# Shaping a minibinder against an iron-sulfur flavoprotein

The starting design is a helical minibinder of 68 residues that rests its second and third helices against its target, an iron-sulfur flavoprotein. All structures and binding outcomes here are computed predictions, with nothing measured in the laboratory.

Target sequence: MKILGISGSPKQEGNNETIIKNVLEVAKSKGFETDSIMISQKKIAPCIACGTCARGEKCPINDDMQEVYGKLVEADAIVFSTPVYFGGMTAQLKALFDRSVLLRRQGFQLRGKFGAVMAVGGSRNGGQEKTIQNVHDCMMVHGMIPVGDGAHFGGIALKPVDDDEIGMKTVIDTIENLCATLKKNEL

Starting design: MGELKEIYEEIARLLLENGVEKDNENYQLAEFLYEEIVKLYKMGVATFGQALYLMNKLRDYMEWVVSQ

Co-folded model of the target and the binder:
């Protein structure tokens, strides 16, 4: 089984990329194959509302989203990490989600995949939960199944994440719960 | 458990009353997600409160669907 980690942060080597690296090391220790998408290293333009994918065709925008589609479909589960930007997820992550409509239109290709969400804020109560809920909405439109840490709705962290023992415990518990869910569902 | 089912029955009624029939992809999505949310609760992966949270999200989305 493969777990895909996605950092929605535009900042290379920032808090969200650290979270994804940590989460994927936990997944490897549990026997999962892993892959990652660091949006900071990708060119993913917003959807242009052309309707092309509704006709069964490829997206006409020739950018890095083309390789992203395959990684989304191949994964058994997907973990998202995003900073809180102005009350929600980053524009970069939302562009990925908007462009992913192709996968719903062409057979609900993400339906039934489990997933989890981590959010990083500038304060302890800095919009992380609302941001996690925003991502949950996108996941549910695809028919994905969100999993939290057993008590919260996902990983709730404070920057810098290397100093946030409390928040990073929620991140680790979330990935551990996701891995346990995947193993229980396989049986 | 009865509360999760009651919310699903509200969703199904909402969809049917607005012409979203059982063979429609959004009706099928609602049914699929309801069954998966119940599984999460029965597996002990989600608390009852978390399952209610997901059911309320599903209801909100389907209200948006019928408003189109």
């Amino acid at each position: 089984m493969k777990i895909l980690g996605i950092s929605g942060s535009p900042k290379q080597e920032g808090n969200n990329e650290t979270i994804i690296k940590n989460v994927l090391e936990v997944a490897k220790s549990k026997g999962f194959e892993t892959d990652s998408i660091m949006i900071s290293q990708k060119k993913i333009a917003p959807c242009i509302a052309c309707g092309t994918c509704a006709r069964g065709e490829k997206c006409p925008i020739n950018d890095d989203m083309q390789e992203v589609y395959g990684k989304l479909v191949e994964a058994d589960a997907i973990v998202f990490s995003t900073p809180v930007y102005f009350g929600g997820m980053t524009a970069q992550l939302k562009a990925l989600f908007d462009r992913s409509v192709l996968l719903r239109r062409q057979g609900f290709q993400l339906r039934g995949k489990f997933g989890a969400v981590m959010a990083v804020g500038g304060s302890r109560n800095g919009g992380q939960e609302k941001t996690i809920q925003n991502v949950h909405d996108c996941m549910m439109v695809h028919g994905m199944i969100p999993v939290g840490d057993g008590a919260h709705f996902g990983g709730i962290a404070l920057k810098p994440v290397d100093d946030d023992e409390i928040g990073m415990k929620t991140v680790i518990d979330t990935i551990e719960n996701l891995c346990a869910t995947l193993k229980k569902n396989e049986l | 458990m009865g509360e999760l089912k009651e919310i699903y029955e509200e969703i199904a009624r909402l969809l049917l009353e607005n012409g979203v029939e059982k063979d429609n992809e959004n009706y099928q999505l609602a049914e699929f997600l309801y069954e998966e949310i119940v599984k999460l609760y029965k597996m002990g992966v989600a608390t009852f409160g978390q399952a209610l949270y997901l059911m309320n999200k599903l209801r909100d989305y389907m209200e948006w669907v019928v408003s189109q």

From the binder's second helix, Glu25 and Asn26 meet target Arg104, while Leu29, Phe32, Leu33, Glu36 and Leu40 cover a surface that includes target Phe108, Gly112, Gly143 and Ile145. Binder Val45, in the loop that follows, rests on target Val147 and Thr181. The third helix brings Gln50, Tyr53, Leu54, Lys57 and Tyr61 against the target helix bearing His136, Asp137 and Met140, and against nearby loops.

Each mutant is built on the current lead, the best design so far, and compared with it. Every residue named with a number above 100 belongs to the target, and the rest belong to the binder.

## Val45His

What happens when histidine replaces this loop valine?

Prediction: Val45His is predicted to weaken binding, so the starting design remains the lead. Valine lies against target Val147 and Thr181. Histidine leaves Val147, forms hydrogen bonds with Asn177 and Thr181, and touches Ala180 and Lys184. These bonds may not repay the cost of removing water from a polar ring.

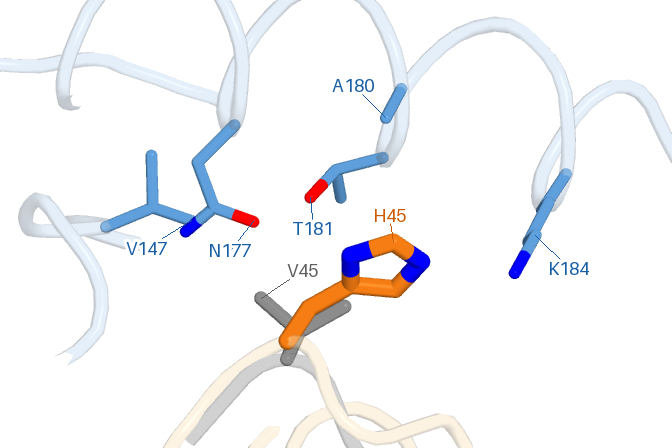
Val45His near target Val147, Asn177 and Thr181, with the old side chain gray, the new one orange and target residues blue. Each close-up shows one of several predicted models, with close polar atoms joined by dashes; the text counts only contacts that most of the models share.

## Glu36Gln

Does removing this charge from the second helix matter?

Prediction: Glu36Gln is predicted to be neutral and is not kept. Both side chains rest on target Ile145, which suggests that this contact does not need a negative charge. A new hydrogen bond from binder Lys39 to target Asn185 brings no evident advantage.

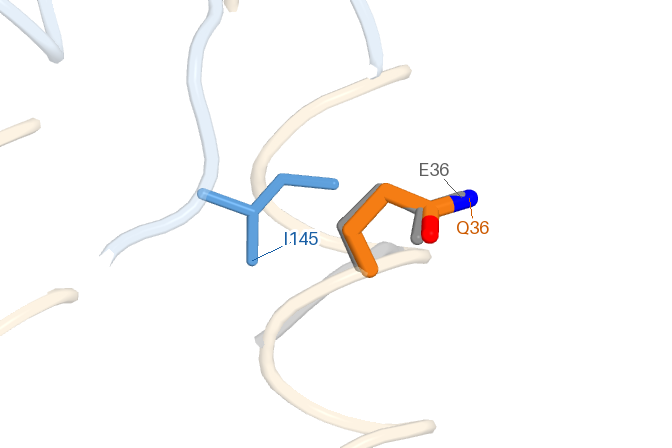
Glu36Gln beside target Ile145.

## Glu25Trp

How does a large aromatic ring fare in place of this glutamate?

Prediction: Glu25Trp is predicted to destabilize the complex severely and is dropped. Glutamate forms a salt bridge with target Arg104 and leans on Phe108. The mutant cannot be placed reliably on the target, so its contacts are unknown. Losing the charge pair is a plausible cause.

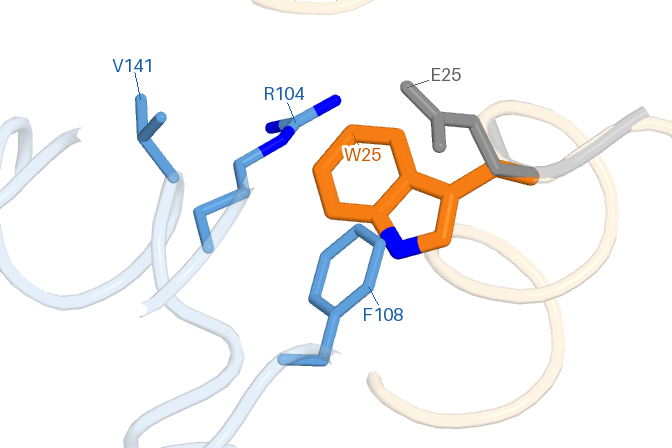
Glu25Trp laid onto the earlier design's pose, with target Arg104, Phe108 and Val141.

## Gln50Glu

What follows when an amide in the third helix becomes an acid?

Prediction: Gln50Glu improves predicted binding and gives a new lead. The residue keeps its contact with target Phe153, moves its hydrogen bond from the backbone of His152 to that of Gly150, and settles against Gly150. Binder Thr47 also gains contact with Gly150, and Leu58 with Met140. The closer fit appears to outweigh repulsion from nearby target Asp149.

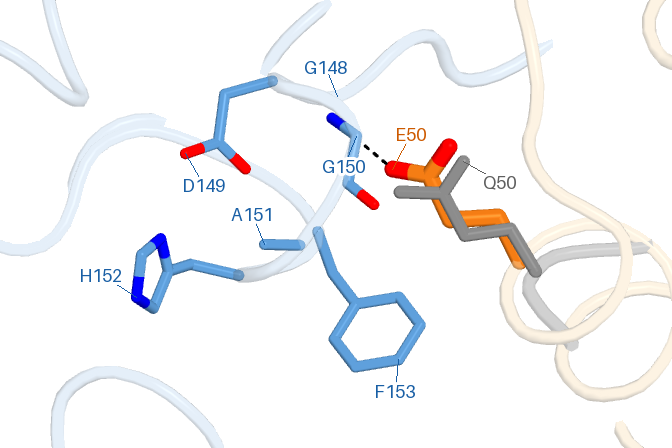
Gln50Glu with target Asp149, Gly150, His152 and Phe153.

## Tyr61Val

What is the effect of a small, branched side chain at position 61?

Prediction: Tyr61Val is a far poorer predicted binder, and tyrosine stays. Valine still touches target Val141 but cannot supply tyrosine's hydrogen bond to Arg104. The salt bridge from binder Glu25 to that arginine also disappears, suggesting that tyrosine helps hold Arg104 in place.

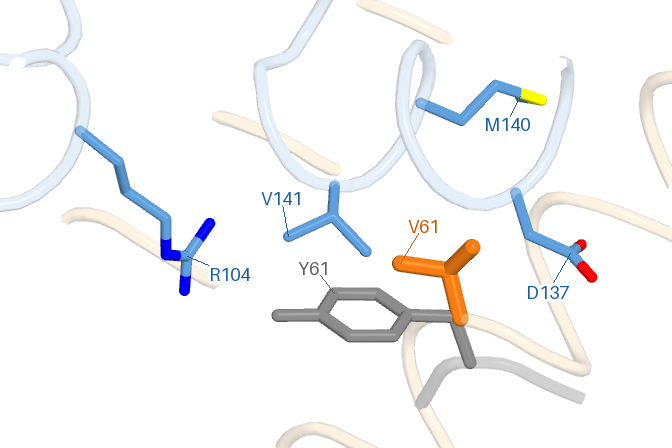
Tyr61Val with target Arg104, Asp137, Met140 and Val141.

## Glu36Arg

What does reversing the charge at position 36 do?

Prediction: Glu36Arg is predicted to be strongly deleterious and is discarded. Glutamate lies against target Ile145, whereas the mutant has no dependable bound arrangement. Since glutamine is tolerated, the likely trouble is arginine's length or positive charge, more than the loss of the acid.

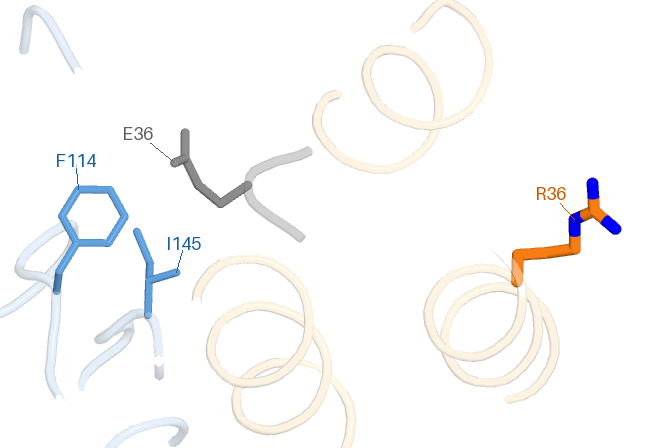
Glu36Arg superimposed on the earlier design's pose, near target Phe114 and Ile145.

## Glu36Gly/Leu40Met/Phe48Leu/Gly49Ser

How do these replacements in the second and third helices act together?

Prediction: Glu36Gly/Leu40Met/Phe48Leu/Gly49Ser is predicted to stabilize the complex, and all four enter the current lead. Gly36 gives up most of the contact with target Ile145, while Met40 covers Phe114 and Ile145 as leucine does. Position 48 has no lasting target contact with either side chain, and position 49 only grazes Phe153 before and after. The contacts do not explain the gain, and no single replacement can take the credit.

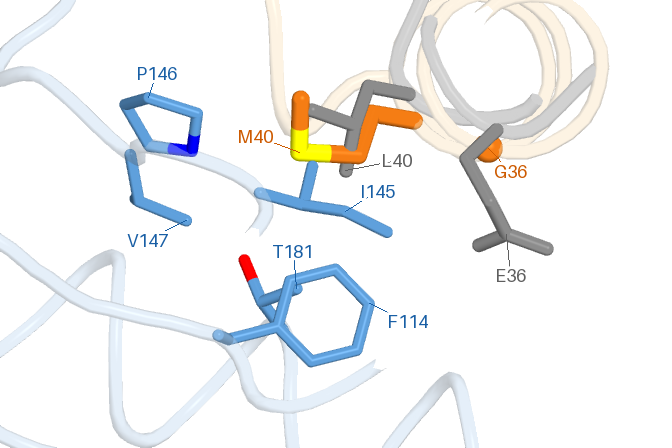
Leu40Met and Glu36Gly with target Phe114, Ile145 and Val147.

## Leu33Gln

What happens when this interface leucine becomes polar?

Prediction: Leu33Gln sharply reduces predicted binding and is rejected. Glutamine keeps leucine's contact with target Gly143 and adds hydrogen bonds to the backbone of Met140 and Met144. However, binder Glu25 loses its salt bridge to Arg104, and Phe32 leaves Gly112. Accommodating an amide in this largely nonpolar spot may pull the second helix away from its other partners.

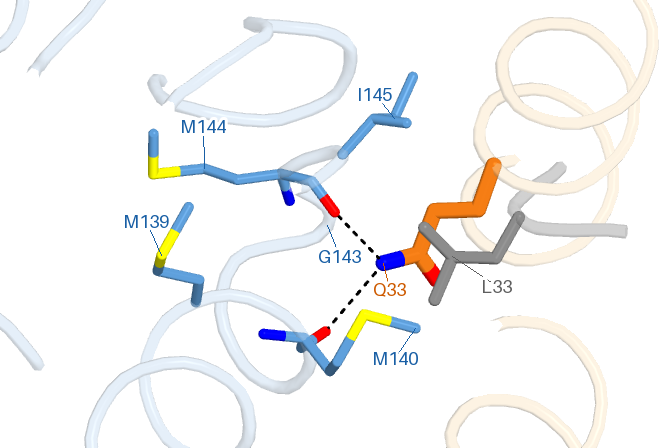
Leu33Gln with target Met140, Gly143 and Met144.

## Val20Ile

Does a slightly larger loop residue make a difference?

Prediction: Val20Ile leaves predicted binding essentially unchanged, and valine is retained. Neither side chain keeps a contact with the target, so the extra carbon presumably has nothing there to engage.

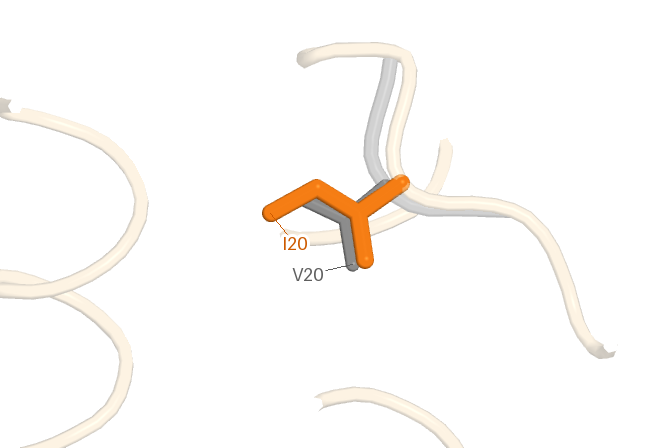
Val20Ile, with no target residue near enough to draw.

## Glu17Asp

What comes of shortening an acid in the first helix?

Prediction: Glu17Asp is predicted to be neutral, leaving the lead as it is. The charge is preserved and both residues sit away from the interface, which probably explains the lack of effect.

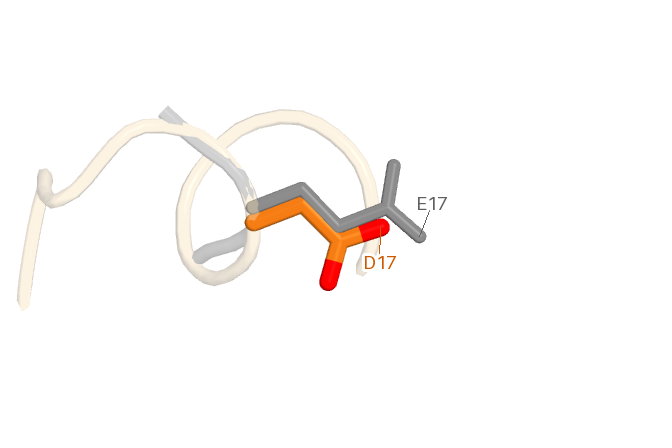
Glu17Asp, with no target residue close enough to show.

## Glu25Leu

How does a medium-sized hydrophobic residue fare at position 25?

Prediction: Glu25Leu is predicted to weaken binding greatly, so glutamate stays. As with tryptophan, no trustworthy placement emerges. Leucine could in principle lean on target Phe108, but it cannot form a salt bridge with Arg104. Similar results from side chains of such different size point to the missing charge.

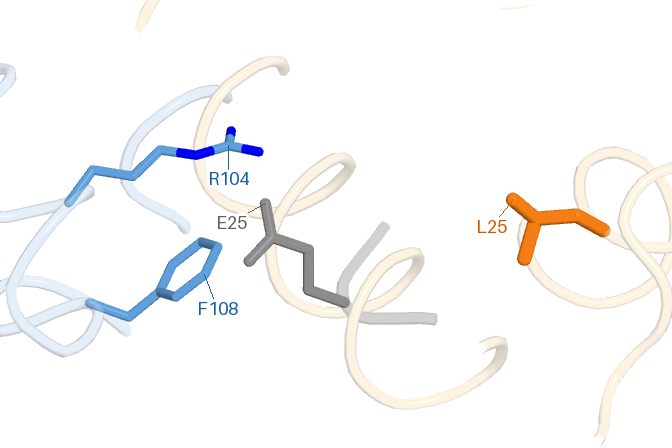
Glu25Leu overlaid on the earlier design's pose, beside target Arg104 and Phe108.

## Lys39Trp

What does exchanging this lysine for tryptophan do?

Prediction: Lys39Trp is about an equally good predicted binder and is not adopted. Lysine's hydrogen bond to target Asn185 gives way to ring contacts with Phe114, Thr181, Lys184 and Asn185. A backbone hydrogen bond between binder Met43 and Lys184 is also lost, so the gains and losses may cancel.

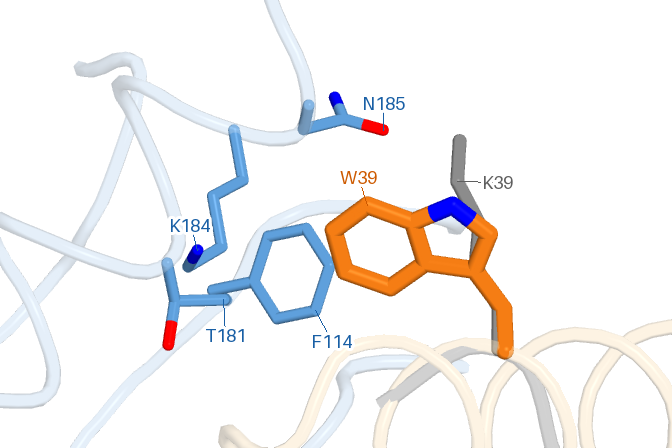
Lys39Trp with target Phe114, Thr181, Lys184 and Asn185.

## Ala46Tyr

What happens when a loop alanine grows into tyrosine?

Prediction: Ala46Tyr is predicted to be beneficial and joins the current lead. Alanine has no persistent target contact, but tyrosine forms a hydrogen bond to the backbone of target Pro146. Nearby, binder Val45 trades Asn177 and Lys184 for Val147, and Thr47 leaves Gly150. The long, hydroxyl-tipped side chain plausibly anchors the loop, though the shifts around it may also contribute.

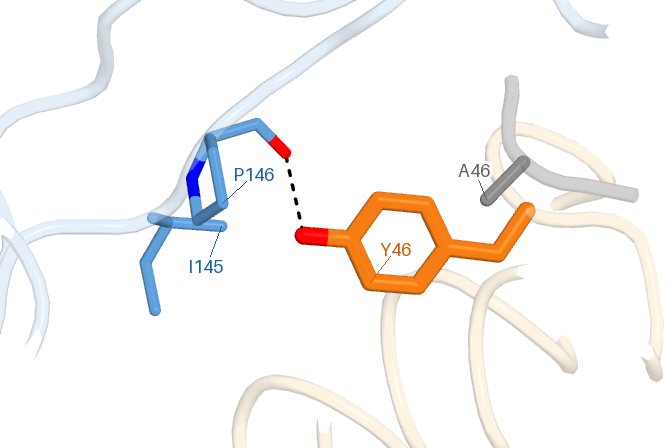
Ala46Tyr beside target Ile145 and Pro146.

## Leu33Met

How does a more flexible nonpolar residue behave at position 33?

Prediction: With Leu33Met, predicted binding is about unchanged, and leucine remains. Methionine touches target Gly143 but lacks leucine's contact with Met140. Set beside the glutamine mutant, this suggests that nonpolar character matters more here than exact shape.

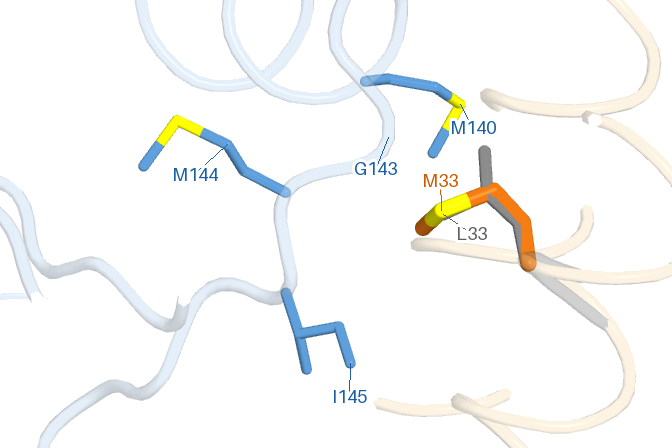
Leu33Met with target Met140, Gly143 and Ile145.

## Lys57Tyr

What follows when tyrosine replaces this lysine in the third helix?

Prediction: Lys57Tyr is predicted to destabilize the complex greatly and is set aside. Lysine lies along target Gln133, His136 and Met140, forming a salt bridge with Asp137 and a hydrogen bond to the Gln133 backbone. Tyrosine merely rests on Asp137 and Met140, while binder Tyr53 switches its hydrogen bond from His136 to Asp137. The site seems to suit a flexible chain with a positive tip.

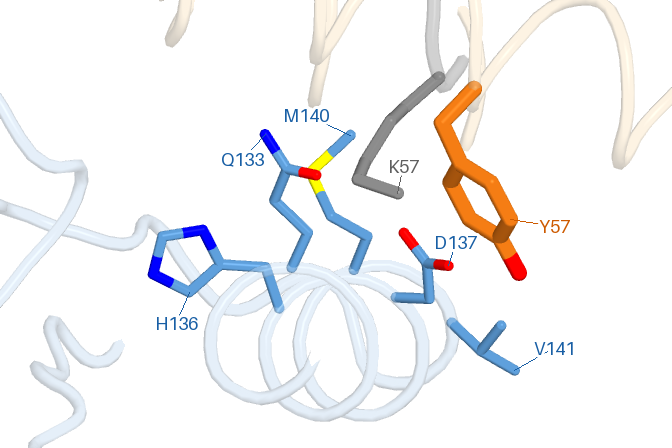
Lys57Tyr with target Gln133, His136, Asp137 and Met140.

## Tyr46Met/Tyr53Ile/Leu54Tyr/Lys57Tyr

What is the result of redistributing tyrosines across the loop and third helix?

Prediction: Tyr46Met/Tyr53Ile/Leu54Tyr/Lys57Tyr is a much poorer predicted binder, and the lead stands. Met46 loses the hydrogen bond to target Pro146, and Ile53 keeps Phe153 but gives up Gln133 and His136. Tyr54 extends beyond Pro146 to His136, Met140 and Phe153, while Tyr57 again lacks the Asp137 salt bridge. Lys57Tyr is damaging alone and could account for the result, but the other effects cannot be separated.

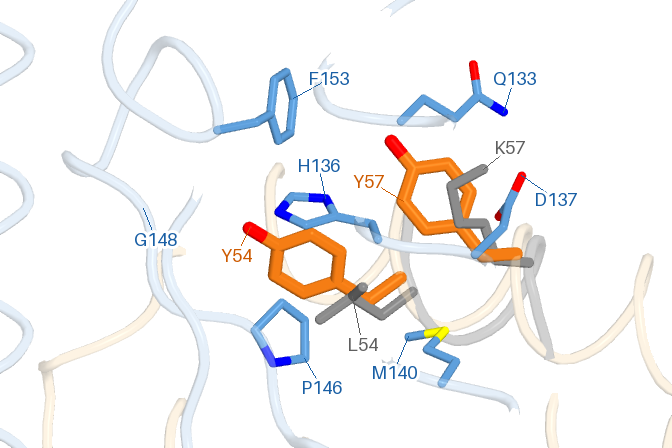
Lys57Tyr and Leu54Tyr with target His136, Asp137, Met140, Pro146 and Phe153.

## The resulting design

The best design overall carries Glu36Gly/Leu40Met/Ala46Tyr/Phe48Leu/Gly49Ser/Gln50Glu. It is a far better predicted binder than the starting design, and its interface is modelled with confidence.

Final design: MGELKEIYEEIARLLLENGVEKDNENYQLAEFLYEGIVKMYKMGVYTLSEALYLMNKLRDYMEWVVSQ

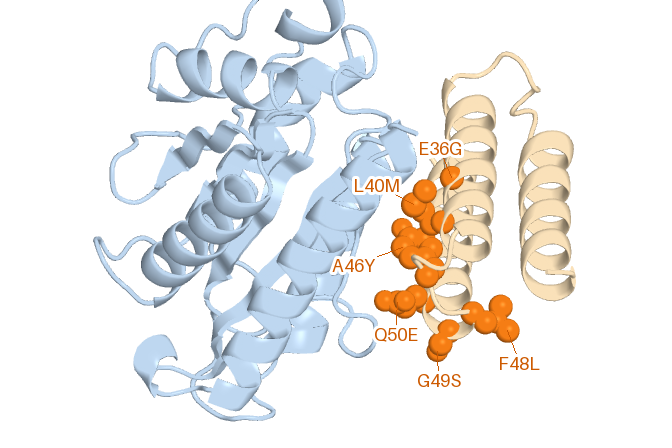
The whole final complex, with the target pale blue, the binder pale orange and side chains that differ from the start as orange spheres.

## What this target wants from a binder

The predictions favor a nonpolar contact surface flanked by matched polar groups. Target Arg104 is best served by an acid at binder position 25 and a hydrogen-bonding tyrosine at 61. Target Asp137 favors lysine at 57, with binder Tyr53 alongside at His136.

A nonpolar leucine or methionine suits position 33, over target Gly143, and binder Met40 covers Phe114 and Ile145. The target's loop backbone offers further holds, with tyrosine favored at 46 by Pro146 and glutamate at 50 by Gly150.

The predictions argue against hydrophobic residues at 25, glutamine at 33, arginine at 36, histidine at 45, tyrosine at 57 and valine at 61. They favor seeking new contacts only where the salt bridges to target Arg104 and Asp137 stay intact.